The target is a DUF2283 domain-containing protein from a Dehalococcoidia bacterium; the sequence used may be one domain of it. Its binding site consists mostly of β-strands and their connecting loops, with many charged side chains among a few aromatic and aliphatic ones.

Target sequence: MKLEYDRKADAIYIYLSDAPYSYGRDLDKERRIDYAEDDTPIGVELLCVSEGLITDGLPNRAEIEQALSDRGIKIFA

The starting antibody Fv: VH: EVQLQQSGGELAKPGASVKMSCKSSGYEYRSWHAHWAKQAAGAGLEWIGYIVYHKGKMAYNAAFKGKATLAADKSSSTAYMAAAALTSEDSAVYYCARQHLLRLEYWGQGTTLTVSS VL: DVLMTQAPLTLPVSLGDQASISCRSSQALLDEDGNEMLEWYLQKPGQSPALLIYKASNRDSGVPDRFSGSGSGTDFTLKISRVEAEDLGVYYCFQSYDVPETFGGGTKLEIK

Backbone model:
């Protein structure tokens, strides 16, 4: 699972698929899911990473949580 | 596709101020930084600073502190740079660029500022 | 401030030649995630800069594979295996490791 962490912006992008971008949907002000035309999730944008992340409602949640945990990134219970 | 459209060229008198804009379309939530650079005629690129859209955090090149002021409006996907107390040495092309995941992947067309002598 | 020194300042070539451009930083550019915070940009005549290489060696999408970046620490190189007419312009290295972020002085690739 490819993950880009921009520490200057305190933001993470997680790549789920190589399919072309079609639209995004905000779960809230800090969390966005990007989709392909066929509604396949292709990426996840997470903001304010240093404050701790909420993974509720994310696609591939368990895999994302493992990738975040492997990098020592705080996740709220 | 992300596209950056900068505001039109400016002609200003010494001592005046100008405000430039850089509007983006496309993946706005993926472009977390707006960067600005100056290129005087026949010269190289000089980094001015950046602003982080979702936090308002800014960083400036010390050479431009007090000269340039950065701002951003996430809802309109627009970054701004204001320059004050203009002199002929401020005449240049000013580029905006948006950072996409640790690189300046998207650049505007440039705004030419001419400060009369 | 991180000083970025490019060489040569002007690089005359014939089409089809290999070209090599050097960039040297005054300090290491490796961040805590193992990224070399070094990028290469091409500014073609009359155009805005365009990204070629990021993290020292990764080509941006759509950049031909005749462009390659290498190096680490303070010494970085951009190579063009076979120069084409569309490759002419000014090449800049750029460090995004430390504030102020800084460009090299540029290398003009031109026809002999």
């Amino acid at each position: 699972m490819k993950l880009e962490y921009d520490r200057k912006a305190d933001a993470i992008y997680i790549y789920l698929s190589d399919a072309p971008y079609s639209y995004g949907r905000d779960l809230d002000k800090e969390r966005r899911i990007d989709y392909a035309e066929d509604d396949t999730p292709i990426g996840v944008e997470l903001l304010c990473v240093s404050e701790g992340l909420i993974t509720d409602g994310l696609p591939n949640r368990a895999e994302i949580e493992q990738a975040l945990s492997d990098r020592g990134i705080k996740i709220f219970a | 596709e992300v596209q950056l459209q900068q505001s039109g060229g400016e002609l200003a008198k010494p001592g005046a101020s100008v405000k430039m804009s850089c509007k983006s379309s496309g993946y706005e939530y993926r472009s977390w930084h707006a960067h600005w650079a100056k290129q005087a005629a026949g010269a190289g690129l000089e980094w001015i600073g950046y602003i982080v859209y979702h936090k308002g955090k800014m960083a400036y090149n010390a050479a431009f502190k007090g000269k340039a002021t950065l701002a951003a409006d996430k809802s309109s996907s627009t970054a701004y740079m204001a320059a004050a107390a203009l002199t002929s040495e401020d005449s240049a092309v000013y580029y905006c660029a948006r950072q996409h995941l640790l690189r300046l992947e998207y650049w505007g067309q440039g705004t030419t500022l001419t400060v009369s002598s | 401030d991180v000083l970025m020194t490019q060489a040569p300042l002007t690089l005359p070539v014939s089409l089809g030649d290999q070209a090599s451009i050097s960039c040297r930083s005054s300090q290491a550019l490796l961040d805590e995630d193992g990224n070399e915070m070094l990028e290469w940009y091409l500014q073609k005549p009359g155009q805005s800069p365009a990204l070629l290489i990021y993290k020292a060696s990764n080509r941006d999408s759509g950049v031909p594979d005749r462009f390659s970046g290498s190096g680490s620490g303070t010494d970085f190189t951009l190579k063009i295996s076979r120069v084409e007419a569309e490759d002419l312009g000014v090449y800049y290295c750029f460090q995004s490791y430390d504030v102020p972020e800084t460009f090299g002085g540029g290398t003009k690739l031109e026809i002999k």

Every structure and outcome here is computed, and none comes from a binding measurement. Numbering is sequential along each chain. Binder residues are marked HC (heavy chain) or LC (light chain), and unmarked residues belong to the target.

At the start, HC W32 lies against a patch that includes A9, A11 and Y13, while HC H33 hydrogen-bonds to D6. LC E32 and LC D33 form salt bridges with R7, as does LC E101 with K8. The starting design is the first running best, and each variant is built on and compared with the running best of the moment.

The first variant is HC Y29→D/LC E101→F, and predicted affinity falls. HC Y29 only grazed E45, whereas LC E101 paired with K8. The variant has no reliable pose, so its contacts are unknown. Placing an acid near E45 and removing the countercharge for K8 are both plausible costs.

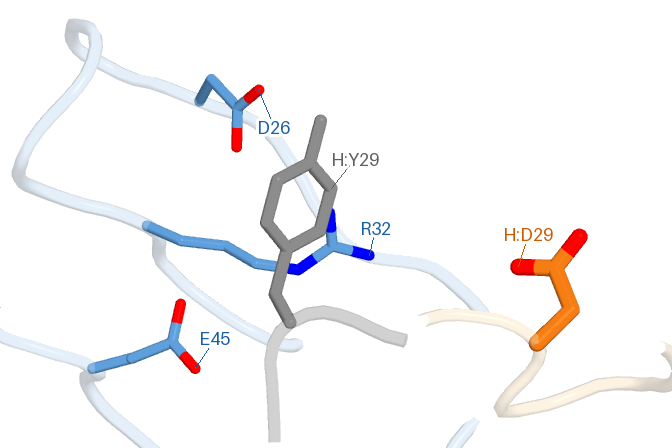
HC Y29→D is laid onto the earlier design's pose near D26, R32 and E45, with the old side chain gray, the new one orange and target residues blue. Only one of the repeated predictions is pictured each time, with dashes for its possible hydrogen bonds; the text counts only contacts that most of the models share.

With HC Y29→H/HC H33→Y, the modelled interaction gets stronger. HC H29 makes no lasting contact. HC Y33 keeps the histidine's hydrogen bond to D6 and its packing on K8 and A9, and it adds packing on D6 and a bond to the A9 backbone. HC K57 also gains a bond to the K8 backbone, although HC Y50 loses its packing on K8. The tyrosine's longer reach probably suits this loop, but the replacements are not tested separately. Both are carried forward.

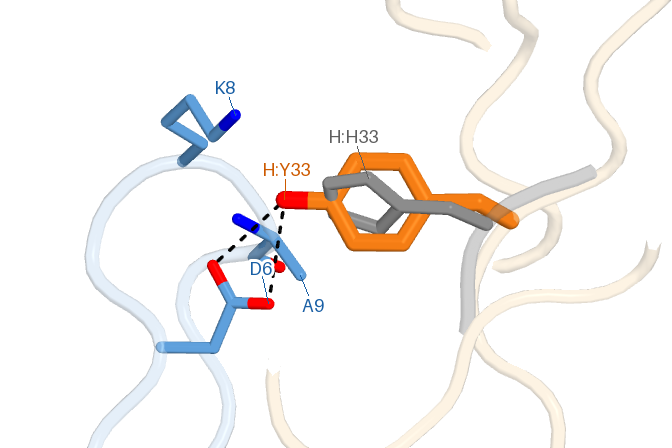
HC H33→Y is shown with D6, K8 and A9.

For HC Y50→N/HC H54→R/LC D33→L/LC K55→R, predicted affinity is much lower. HC H54 had bonded to the A9 backbone and rested on A9 and L47, and LC D33 had paired with R7; the other two positions made only glancing contacts. No dependable pose emerges. Arginine may be a poor partner for the nonpolar A9 and L47, but the cause cannot be singled out.

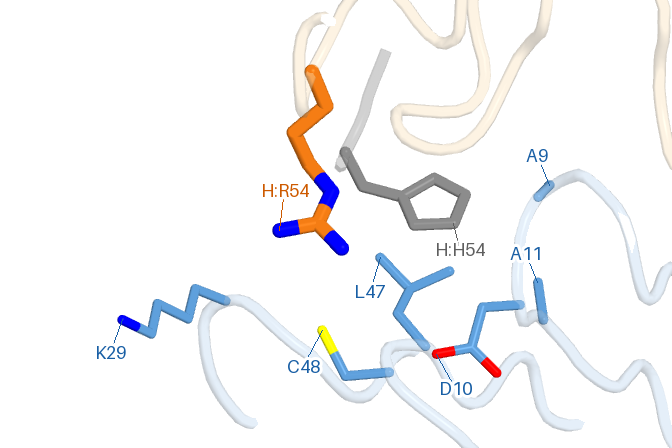
HC H54→R is shown with A9, D10, L47 and C48.

HC R30→W/HC Y33→F makes the modelled interaction much weaker. HC R30 packed on and hydrogen-bonded to Y13, while the tryptophan merely brushes E45. HC F33 still covers D6, K8 and A9, but without a hydroxyl it bonds to neither D6 nor the A9 backbone. The bond from HC K57 to K8 disappears too. Ring packing alone seems unable to replace these polar contacts.

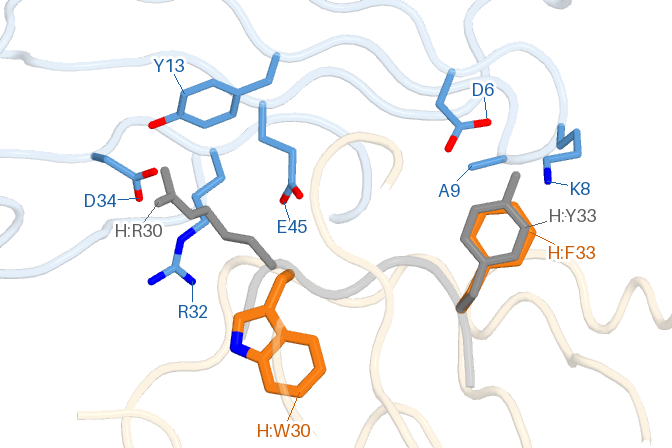
HC Y33→F and HC R30→W are shown with D6, K8, A9, Y13 and E45.

HC Q99→R/LC D33→W leaves predicted affinity about the same. HC position 99 stays at the fringe of D6. LC W33 trades the R7 salt bridge for a largely hydrophobic contact with L3, Y5, I12, R71 and I73. Elsewhere, HC Y27 and HC H29 gain bonds to R32 and D34, while HC W32 loses part of its packing. Gains and losses apparently cancel, and the running best stands.

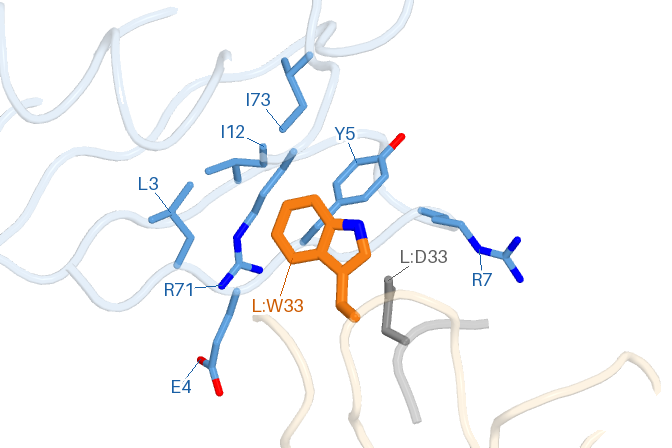
LC D33→W is shown with L3, Y5, R7, I12, R71 and I73.

Predicted affinity falls sharply with HC W32→K/HC L101→M. The tryptophan spread across D6, A9, A11, I12, Y13, E45 and L47 and hydrogen-bonded to E45; lysine makes only faint contact with Y13 and E45. HC M101 packs on Y15, which the leucine had just skimmed. The likelier cost is the lost indole, since a thin, charged chain cannot cover the same surface.

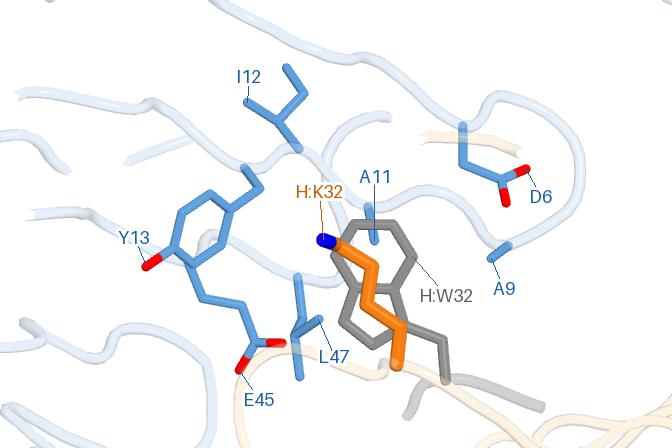
HC W32→K is shown with D6, A9, A11, Y13, E45 and L47.

In HC Y27→V/HC V52→E/HC H54→G/LC D33→V, predicted affinity is far lower. The original residues engaged Y21, A9, L47 and R7, and the variant cannot be placed with confidence. It removes two rings and a salt-bridging acid while putting a charge beside A9, and any of these changes could contribute.

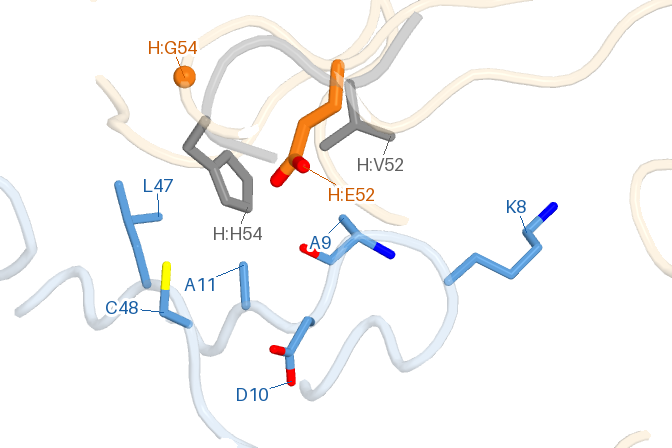
HC H54→G and HC V52→E are laid onto the earlier design's pose near K8, A9, D10 and L47.

Predicted affinity rises with HC H100→W/LC S96→G. Where histidine scarcely reached Y13, the larger indole packs against it and hydrogen-bonds to E45. LC G96 keeps the bond to K8, which uses the binder's backbone and needs no side chain. CDR-H1 contacts also change: HC H29 bonds to D34 and the HC R30 backbone to E45, while HC W32 leaves D6, A9 and A11. The new tryptophan and this rearrangement plausibly account for the gain, and the variant becomes the running best.

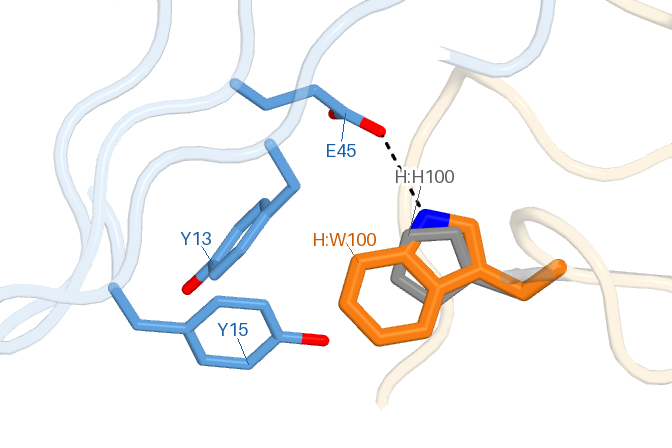
HC H100→W is shown with Y13, Y15 and E45.

With HC Y27→F/HC H29→Y/HC Y33→Q/HC L101→W, the modelled interaction gets much weaker. HC F27 stays on Y21, but HC Y29 joins it there, giving up the histidine's contacts with Y13, D34 and E45. HC Q33 bonds to D6 without the tyrosine's packing. HC W101 gains Y15 but leaves Y13, as does HC W100. Together with the earlier phenylalanine, the glutamine suggests that HC position 33 needs both a ring and a polar tip, though neither variant isolates it.

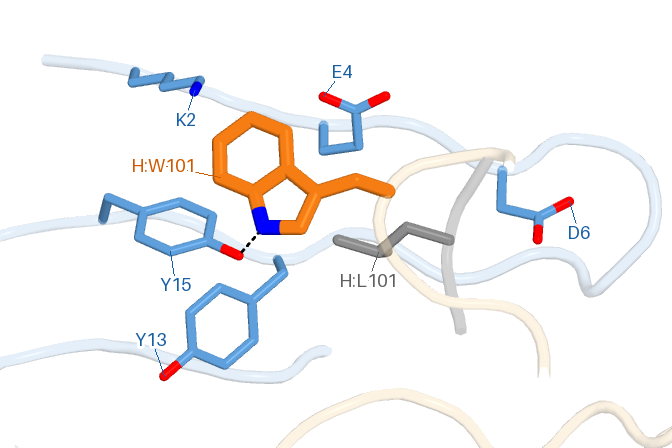
HC L101→W is shown with E4, Y13 and Y15.

HC R30→K/HC V52→I/HC H54→F/LC E32→P gives a higher predicted affinity. HC K30 preserves the arginine's salt bridge with D26, now present in the running best, and its backbone bond to E45, while packing more widely, including on R32, E45 and L47. HC I52 extends from A9 to K8. HC F54 retains A9 and L47 but loses the bond to the A9 backbone, and LC P32 rests on R7 without the former salt bridge. Better packing may outweigh the polar losses. All four replacements are kept.

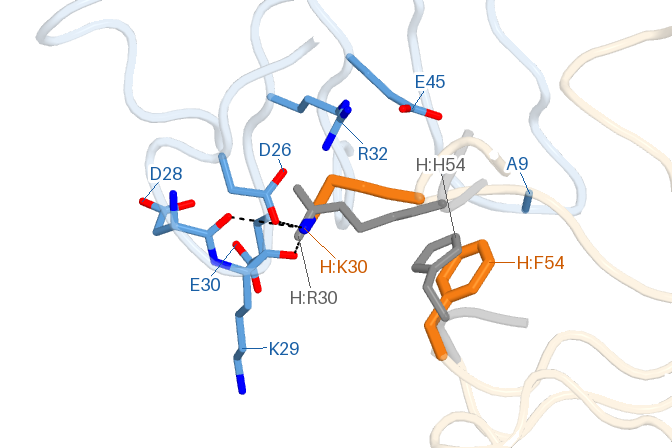
HC R30→K and HC H54→F are shown with A9, D26, K29, R32 and E45.

Predicted affinity is essentially unchanged by HC S31→A/LC Y54→S. Alanine loses the serine's side-chain bond to E45 but retains the backbone one. LC Y54, a framework residue, only grazed E4, and its replacement makes no steady contact. Neither hydroxyl-bearing original appears essential, but the running best is retained.

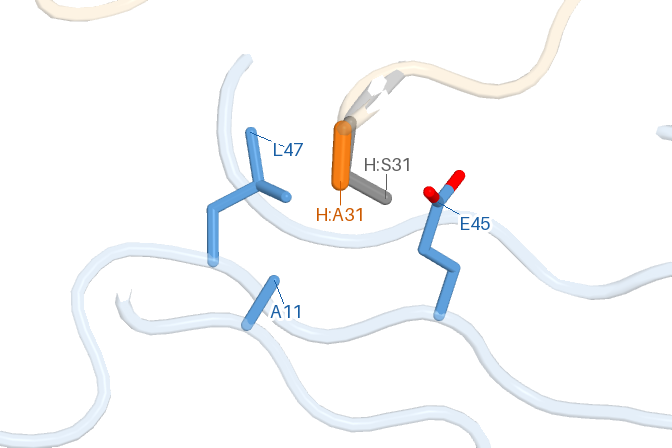
HC S31→A is shown with A11, E45 and L47.

The modelled interaction gets stronger with HC Y53→P/HC K55→Y. HC position 53 has no stable target contact before or after. HC K55 formed salt bridges with D10 and E51; the tyrosine instead packs on A9 and L47 and hydrogen-bonds to the backbones of A9, D10 and C48. A ring anchored between these loops may be worth more than flexible charge pairs, although proline could also help by shaping CDR-H2. This variant becomes the running best.

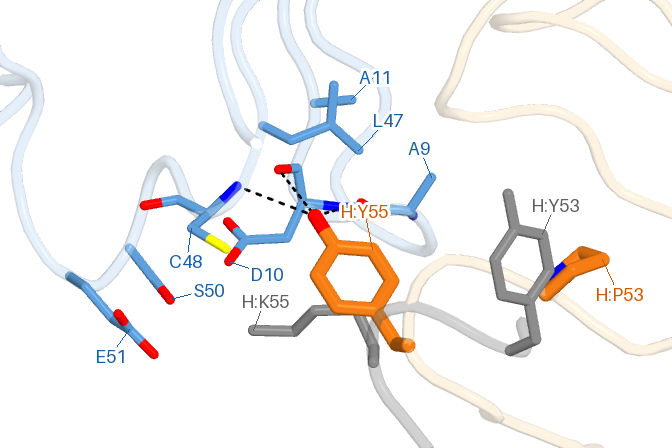
HC K55→Y and HC Y53→P are shown with A9, D10, L47, C48 and E51.

For HC K30→M/HC Q99→R, predicted affinity is lower. Methionine keeps the packing on R32, E45 and L47 and the backbone bond to E45, but loses the D26 salt bridge and the bond to the K29 backbone. HC R99 gives up the glutamine's faint contacts with D6 and K8. Since that arginine also appeared in a neutral variant, the missing lysine charge is the more probable cause.

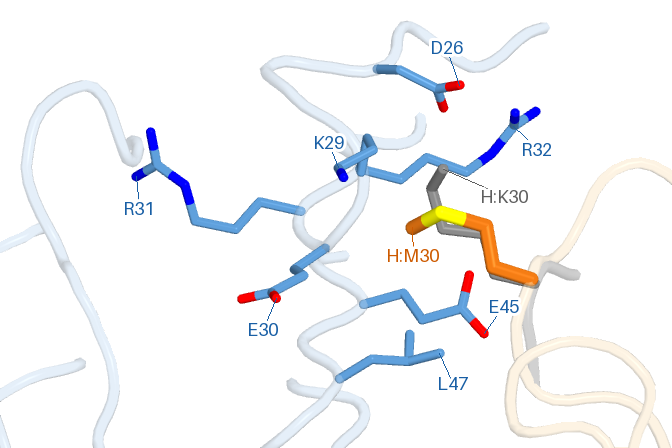
HC K30→M is shown with D26, K29, R32, E45 and L47.

HC Y33→F/HC Y55→F/HC L102→G/LC P32→S makes predicted affinity fall steeply. Both phenylalanines keep some packing, but the tyrosines' hydrogen bonds to D6 and to the A9, D10 and C48 backbones vanish. HC G102 and LC S32 hardly reach D6 and R7, on which their predecessors packed. The result is consistent with useful tyrosine hydroxyls, though the lost packing may share responsibility.

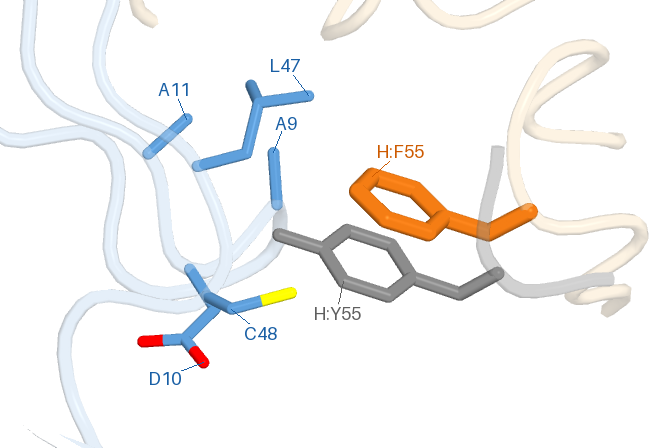
HC Y55→F is shown with A9, D10, L47 and C48.

With HC F54→A/HC Y55→W, the modelled interaction gets weaker. HC F54 had come to lie on K29, E30 and L47, and alanine keeps only a trace of the L47 contact. HC W55 packs more broadly than tyrosine and still bonds to the A9 backbone, but not to those of D10 and C48. Its added bulk apparently fails to offset the lost bonds and the missing neighbouring ring.

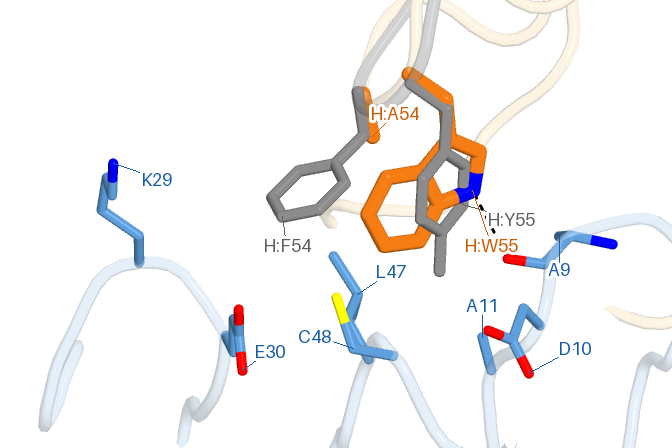
HC Y55→W and HC F54→A are shown with A9, D10, K29, E30, L47 and C48.

The best design overall is the variant that introduced HC Y53→P/HC K55→Y. It also carries HC Y29→H/HC R30→K/HC H33→Y/HC V52→I/HC H54→F/HC H100→W and LC E32→P/LC S96→G. Its predicted affinity is far higher than that of the starting design, and its interface is modelled with confidence.

Final sequence: VH: EVQLQQSGGELAKPGASVKMSCKSSGYEHKSWYAHWAKQAAGAGLEWIGYIIPFYGKMAYNAAFKGKATLAADKSSSTAYMAAAALTSEDSAVYYCARQWLLRLEYWGQGTTLTVSS VL: DVLMTQAPLTLPVSLGDQASISCRSSQALLDPDGNEMLEWYLQKPGQSPALLIYKASNRDSGVPDRFSGSGSGTDFTLKISRVEAEDLGVYYCFQGYDVPETFGGGTKLEIK

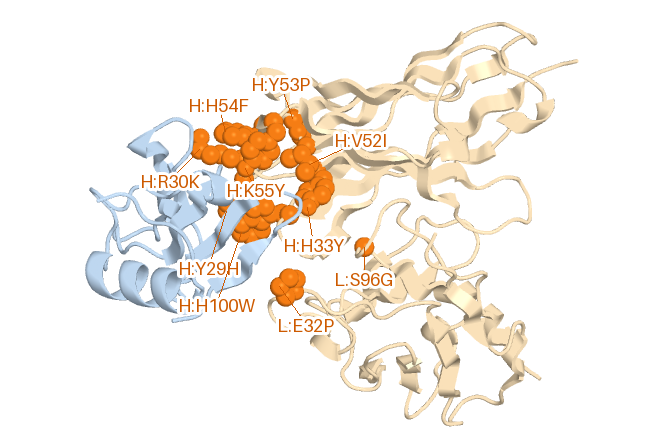
The final complex is shown with the target pale blue, the binder pale orange and side chains that differ from the start as orange spheres.

Against this target, the predictions favor aromatic side chains that both pack and hydrogen-bond: tyrosine at HC 33 for D6 and the K8–A9 loop, tyrosine at HC 55 for A9, D10, L47 and C48, and tryptophan at HC 100 for Y13 and E45. They also favor lysine at HC 30 to pair with D26, histidine at HC 29 near D34, and nonpolar bulk at HC 52 and HC 54 over A9 and L47. The light chain supplies complementary charges, with LC D33 facing R7 and R71, LC K55 facing E4 and LC E101 facing K8, though tryptophan at LC 33 is tolerated in one variant. Because replacements were always combined, these preferences remain inferences. The changes to avoid, on the predictions, are removing the tyrosine hydroxyls, neutralizing HC 30, shrinking HC 54, and putting charged side chains at HC 32, HC 52 or HC 54.